Engineer: What is the target?

Analyst: It is a protein from Oceanospirillales with a high potential iron-sulfur protein domain.

Engineer: The binder is a 93-residue minibinder, and these are the sequences.

Target: MQSRRDFLKKTAIGASLIPLATVSLADDKVVSVDEPMAKNFGYILNAADAKGEEKYQAGQKCENCVLYVEGNKGCNLFQGRQVNPEGWCRAWALKPGTTL

Starting binder: QYDDEEVIRKARRLVLREMGDKEVERNYDAMVLYNKMSPETVRHFKGRGKRKERNVVLVILQRKNSKDFYLVFLLPRVENGRVVVLGYRIIAQ

Here is the predicted structure of the unmutated complex.
Amino acid sequence: MQSRRDFLKKTAIGASLIPLATVSLADDKVVSVDEPMAKNFGYILNAADAKGEEKYQAGQKCENCVLYVEGNKGCNLFQGRQVNPEGWCRAWALKPGTTL
Amino acid sequence: QYDDEEVIRKARRLVLREMGDKEVERNYDAMVLYNKMSPETVRHFKGRGKRKERNVVLVILQRKNSKDFYLVFLLPRVENGRVVVLGYRIIAQ
């Protein structure tokens, strides 16, 4: 748990000693809004709550973001872990070939 | 598998070339993350990323004392002992 929270800052793999225990972050599938990376990009569960964010524009949400992985609700910013389709973050960019 | 310093250098060069940000060498901190992506996701990369390639390197370039950043996704390959970028995508805020 601690390596997951503190680790996202700098080092890719870092001081992990037991690969199975540390590498099994794959089973912790859902991004928390409290994670350092999520806080850094302002990830929130409901895009409607992003009204105070300078870069937010109505209609933006994870589900229409280029980083969103259809089929499993993954996000490429978070190494494929799940985000809320109705969420938002500052890394939002429109999926190519689509419109809001 | 890939040298982090080499992939970071290539990401900064791509940002300089594509975005014109001359500060990218000195005023951005770098972090390297490794992802797996489907062929469908990488087909939108510039450079026509290979459909069979699934290992993507994400270089996050975060501007110092700012919320500005670049996400630089690289589709790398090792050729003759060096990293070659087959495809890439830059997301800027």

Where is the site?

Analyst: It spans the target's helical M37, N40 and F41, and its loop residues K55, V66, L67, N76, L77, Q79 and R90 through G97. All structures and outcomes here are computed predictions, not assay measurements. Each candidate puts substitutions into the baseline, the best binder so far, and is compared with it.

Engineer: Does Y34F+L71A improve binding?

Analyst: No, it is a large predicted regression. In strand 3, binder L71 rests against target F41 and L77, which alanine no longer reaches. In strand 1, F34 loses the backbone hydrogen bond of Y34 to target Q79. Lost hydrophobic packing is a plausible cause, but either substitution could contribute.

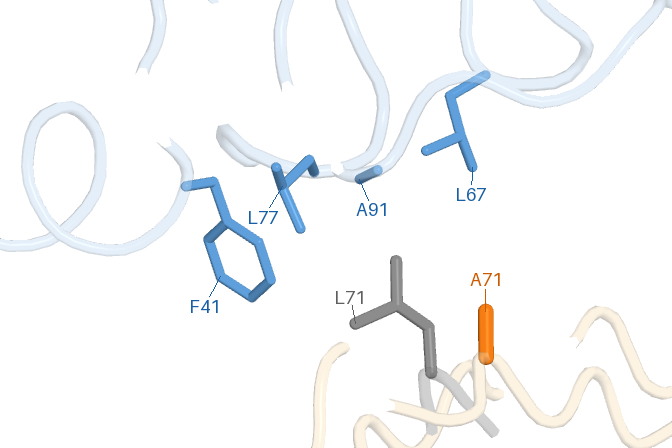
L71A near target F41, L67, L77 and A91, with the old side chain gray, the new one orange and target residues blue. These views use one predicted model apiece and draw its polar contacts as dashes; the text goes by what most predictions agree on, which may be fewer bonds.

Engineer: Is complex formation favored or disfavored by M31D?

Analyst: Neither; the prediction barely moves. Binder M31, in strand 1, lies against target M37, while aspartate makes no lasting contact. That methionine pairing seems dispensable.

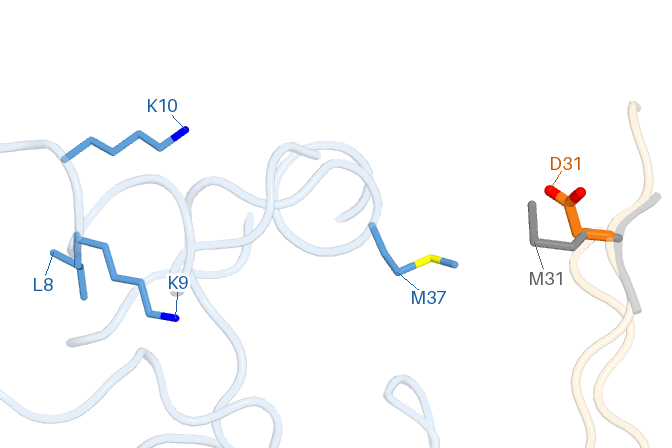
M31D with target L8, K9, K10 and M37.

Engineer: Would F73N bind less well than the baseline?

Analyst: No, it is expected to bind about as well. Strand 3 gives up the ring's contacts with target L67 and N76, but binder L58 now meets target L77, which may compensate.

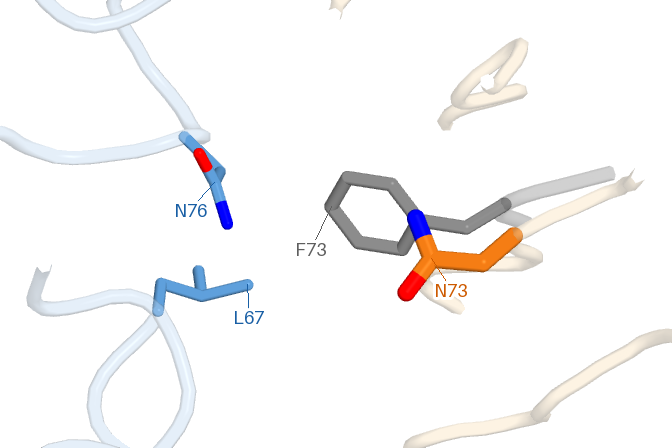
F73N with target L67 and N76.

Engineer: What's the verdict on L33P+I91N?

Analyst: No real change in predicted binding. Binder L33 only grazes the target, whereas P33 sits against target L77 and makes a backbone hydrogen bond to Q79. Binder Y34 also gains packing on N76 and Q79. In strand 4, N91 keeps target A93 but loses L67, so gains and losses may cancel.

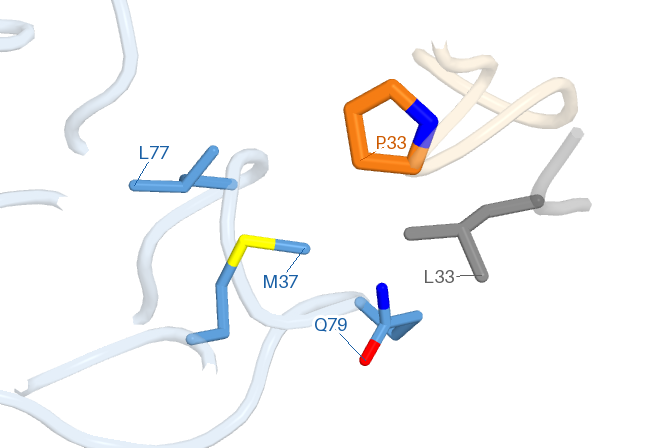
L33P with target M37, L77 and Q79.

Engineer: Does M37N+L71V gain or lose affinity?

Analyst: It loses a great deal of predicted affinity. The binder's loop residue 37 lets go of target N76, and V71 loses target F41 and L77. Both candidates that shorten L71 fare badly, suggesting that leucine's reach matters, though neither isolates it.

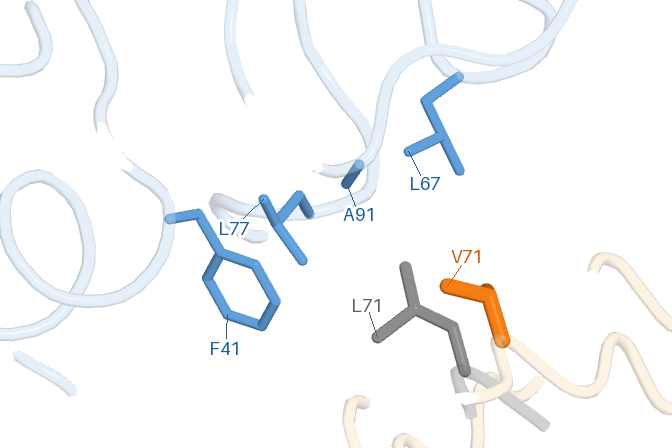
L71V with target F41, L67, L77 and A91.

Engineer: Which direction does binding move with N35L+F69G?

Analyst: Downward, in the model. Binder N35, in strand 1, hydrogen-bonds to the backbone of target N76 and touches Q79; leucine only leans on N76. In strand 3, glycine removes the ring that covers target F41, R90 and A91. New contacts from binder H44 to target G97 and binder Q93 to target K55 apparently cannot make up the difference.

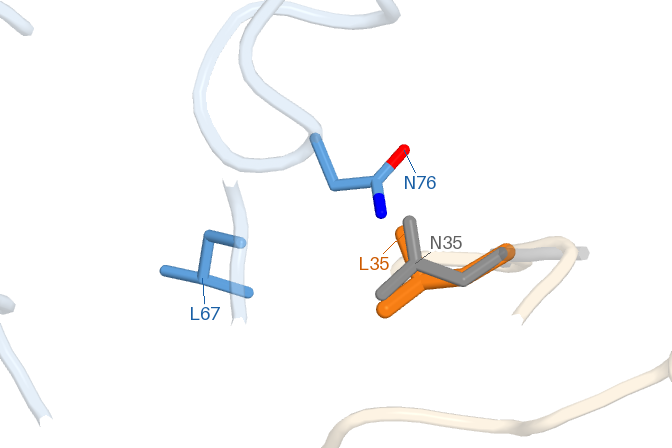
N35L with target L67 and N76, the old binder laid onto the new pose.

Engineer: Is N35D+F69Y an improvement?

Analyst: No, it is a predicted regression. Binder D35 hydrogen-bonds to target N76 but leaves Q79. Y69 keeps the ring's packing and adds hydrogen bonds to the backbone of target R90 and A91. The contacts don't explain the decline, though burying a charge or a hydroxyl can cost more than new bonds repay.

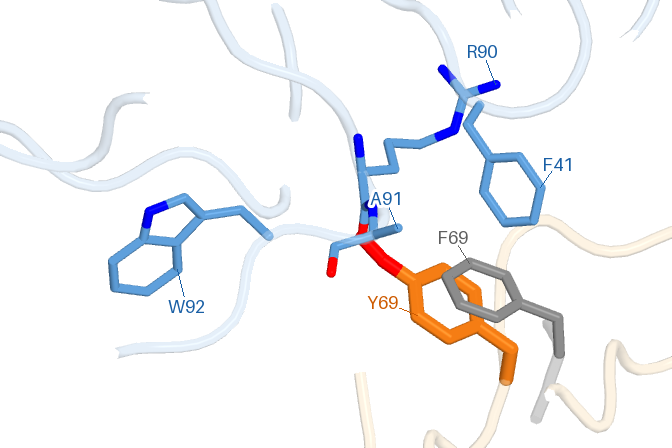
F69Y with target F41, R90, A91 and W92.

Engineer: Does F69P favor or disfavor the complex?

Analyst: It is predicted to disfavor it strongly. The variant has no reliable placement on the target, so its contacts cannot be read. Proline removes the ring from target F41, R90 and A91 and, lacking a backbone NH, probably disrupts strand 3 too.

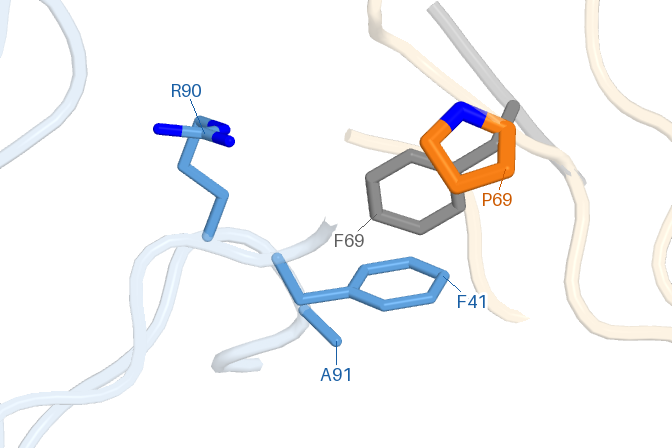
F69P with target F41, R90 and A91, the variant laid onto the earlier design's pose.

Engineer: Would N35L+F69P bind less well than the baseline?

Analyst: Yes, far less well by prediction, and again the binding arrangement is uncertain. F69P alone is enough to do that, and leucine at binder position 35 offers no rescue.

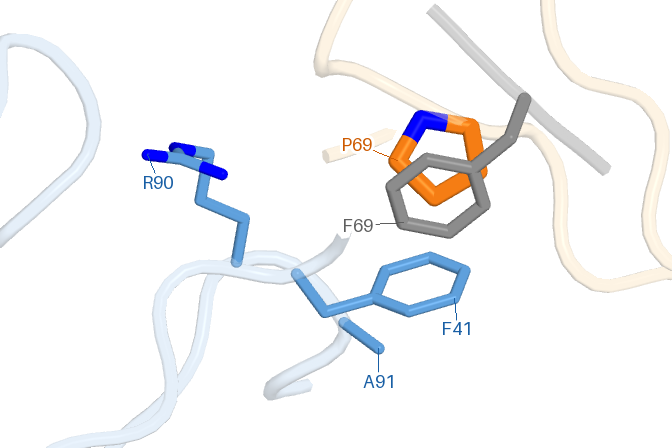
F69P with target F41, R90 and A91.

Engineer: How does M37E+D68W fare?

Analyst: Unfavorably, with weaker modelled binding. Both sit in binder loops. E37 trades packing on target N76 for a hydrogen bond, while W68 loses the salt bridge to target K55 and hardly touches it. Binder K67 and Q93 gain backbone hydrogen bonds to K55. The lost ion pair or the new charge at 37 could be responsible.

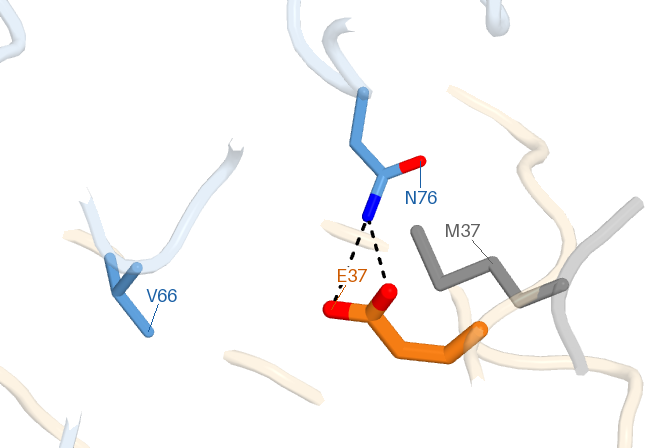
M37E with target V66 and N76.

Engineer: Is affinity gained or lost with H44L?

Analyst: Neither; predicted affinity is conserved. In helix 2, binder H44 just brushes target P96, and leucine settles against it. A nonpolar side chain suits proline's ring, but this contact brings no evident benefit.

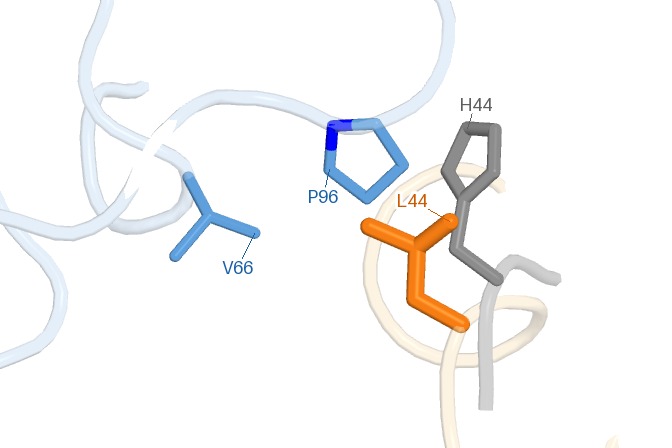
H44L with target V66 and P96.

Engineer: Which way does T41V+H44N move binding?

Analyst: Upward, by prediction, and it becomes the baseline. Binder T41 only skims target N76, whereas V41 packs against target V66, and N44 rests on target P96. Swapping threonine's hydroxyl for a methyl plausibly helps helix 2 fit this nonpolar patch, though the two effects are not separated.

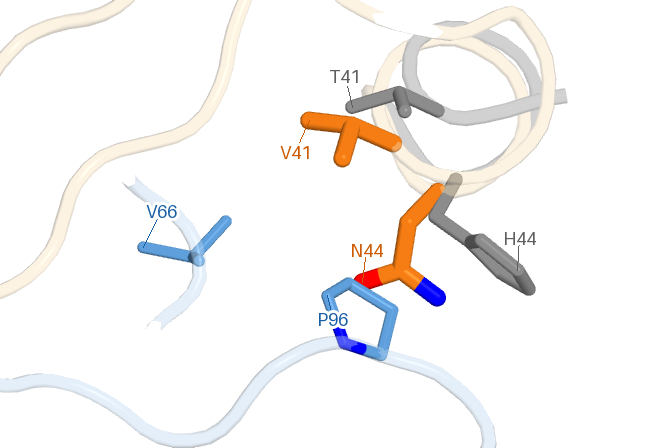
T41V+H44N with target V66 and P96, the old binder laid onto the new pose.

Engineer: Does L58H+R89Y improve on that baseline?

Analyst: No, the model shows a large regression. In strand 2, position 58 goes from grazing target L67 to grazing N76 and L77. In strand 4, Y89 meets target V66 and P96, where arginine barely reaches P96. Binder L33 loses the contact with target L77 that it has in this baseline. Polar histidine may disturb the packing, or tyrosine may crowd helix 2, but the cause is unresolved.

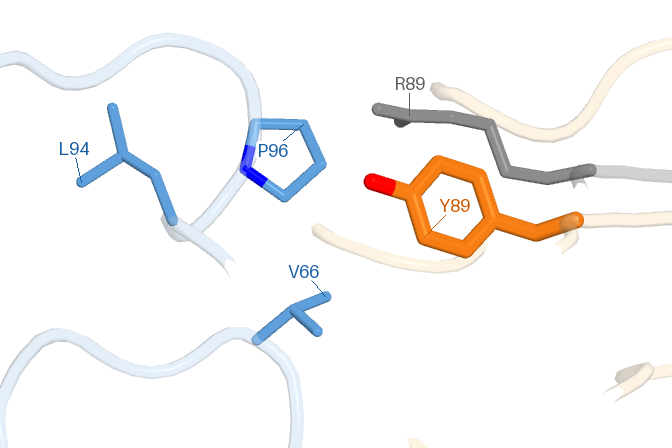
R89Y with target V66, L94 and P96.

Engineer: Is the complex favored or disfavored by N35I+N44H?

Analyst: Favored in the prediction, so this is the new baseline. Binder N35 has by now only packing on target N76, which isoleucine keeps, and the restored H44 stays on P96. Binder K36 gains a backbone hydrogen bond to N76, binder M37 moves from N76 to V66, and V41 meets target K95, while L33 leaves Q79. Isoleucine's preference for strands may help reseat this segment, but the credit belongs to the pair.

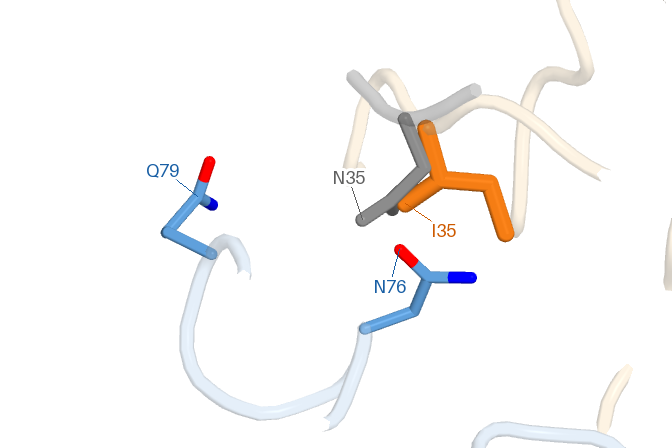
N35I with target N76 and Q79.

Engineer: Would R13E weaken binding?

Analyst: No, expected binding is about the same. Neither side chain at this helix 1 position holds a contact with the target, which probably explains why reversing the charge is tolerated. Binder V41 loses target K95 at no apparent cost.

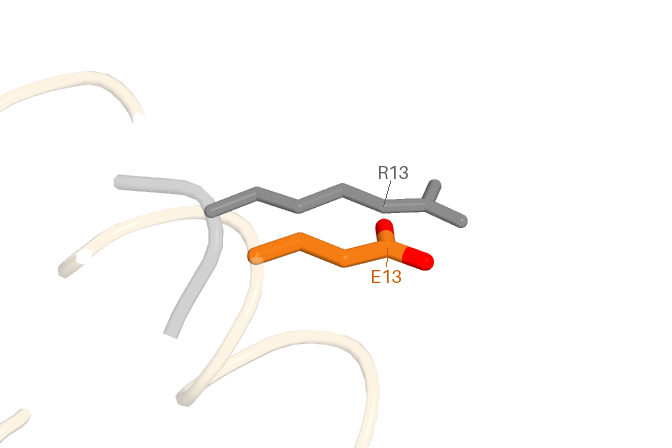
R13E, with no target residue close enough to draw.

Engineer: What's the verdict on Q93Y?

Analyst: Favorable: predicted binding is stronger, and it becomes the baseline. At the end of strand 4, binder Q93 makes hydrogen bonds involving its own backbone with target K55, and with the backbone of target W92. Tyrosine instead lies across target R90, A91 and W92 and bonds to the backbone of A91. Its broad ring with a polar tip seems to suit that loop, even though binder D68 loses its salt bridge to K55.

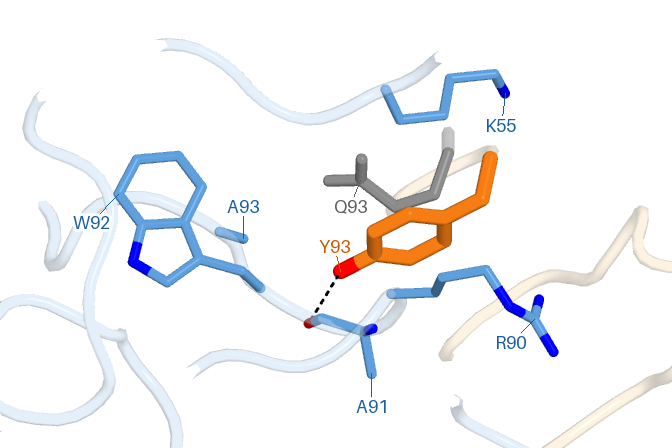
Q93Y with target K55, R90, A91, W92 and A93.

Engineer: Does L58M+F69S gain or lose affinity?

Analyst: It loses affinity in the model. Binder M58 only skims target L67, N76 and L77. S69 scarcely reaches target F41 and leaves R90 and A91. Binder I60 also loses F41, Y93 loses W92, and V41 loses K95. The missing ring is the likelier cause, since it may support neighboring contacts, although L58M could contribute.

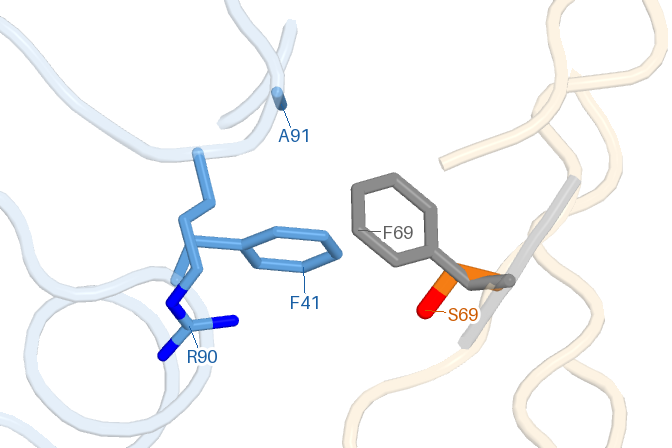
F69S with target F41, R90 and A91.

Engineer: Where does binding go with K67M?

Analyst: Nowhere; the prediction stays flat. The binder's loop residue K67 lies against target R90, bringing two positive charges together. Methionine keeps the packing without the charge, so any repulsion appears to cost little.

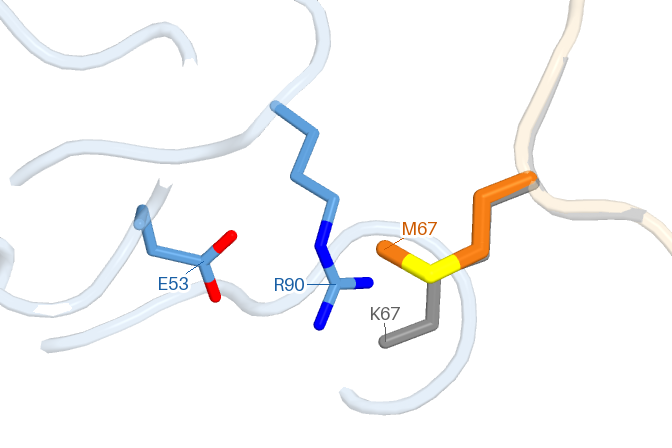
K67M with target E53 and R90.

Engineer: Which design is best overall?

Analyst: The one carrying N35I+T41V+Q93Y, with position 44 back at histidine. Its predicted binding is far better than the start's, and its interface is modelled with confidence.

Final binder: QYDDEEVIRKARRLVLREMGDKEVERNYDAMVLYIKMSPEVVRHFKGRGKRKERNVVLVILQRKNSKDFYLVFLLPRVENGRVVVLGYRIIAY

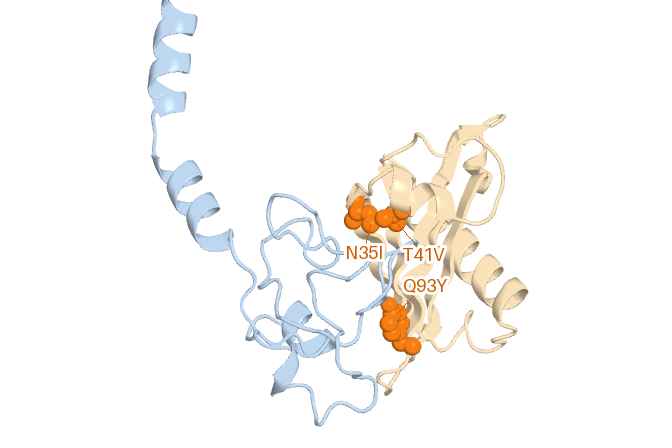
The final complex, with the target pale blue, the binder pale orange and side chains that differ from the start as orange spheres.

Engineer: What does this target want from a binder?

Analyst: The predictions favor aromatic cover for the target's R90 to W92 loop: phenylalanine at binder 69, which also meets target F41, and tyrosine at 93. They favor valine at 41 near target K95 and P96, and isoleucine at 35 against target N76, although each arrives with a second substitution. In the final model, binder L33 also packs on target L77 and Q79, M37 on V66 and I60 on F41, while Q62 hydrogen-bonds to target N40.

Binder positions 13, 31, 44, 67 and 73 tolerate the single substitutions tried. The clearest thing to avoid is proline at 69. Paired substitutions also argue against small residues at 69, polar ones at 37, the L58H+R89Y combination, and shortening L71, even though that leucine is not among the final contacts. Overall, the predictions favor well-fitted nonpolar and aromatic packing over simply adding hydrogen bonds.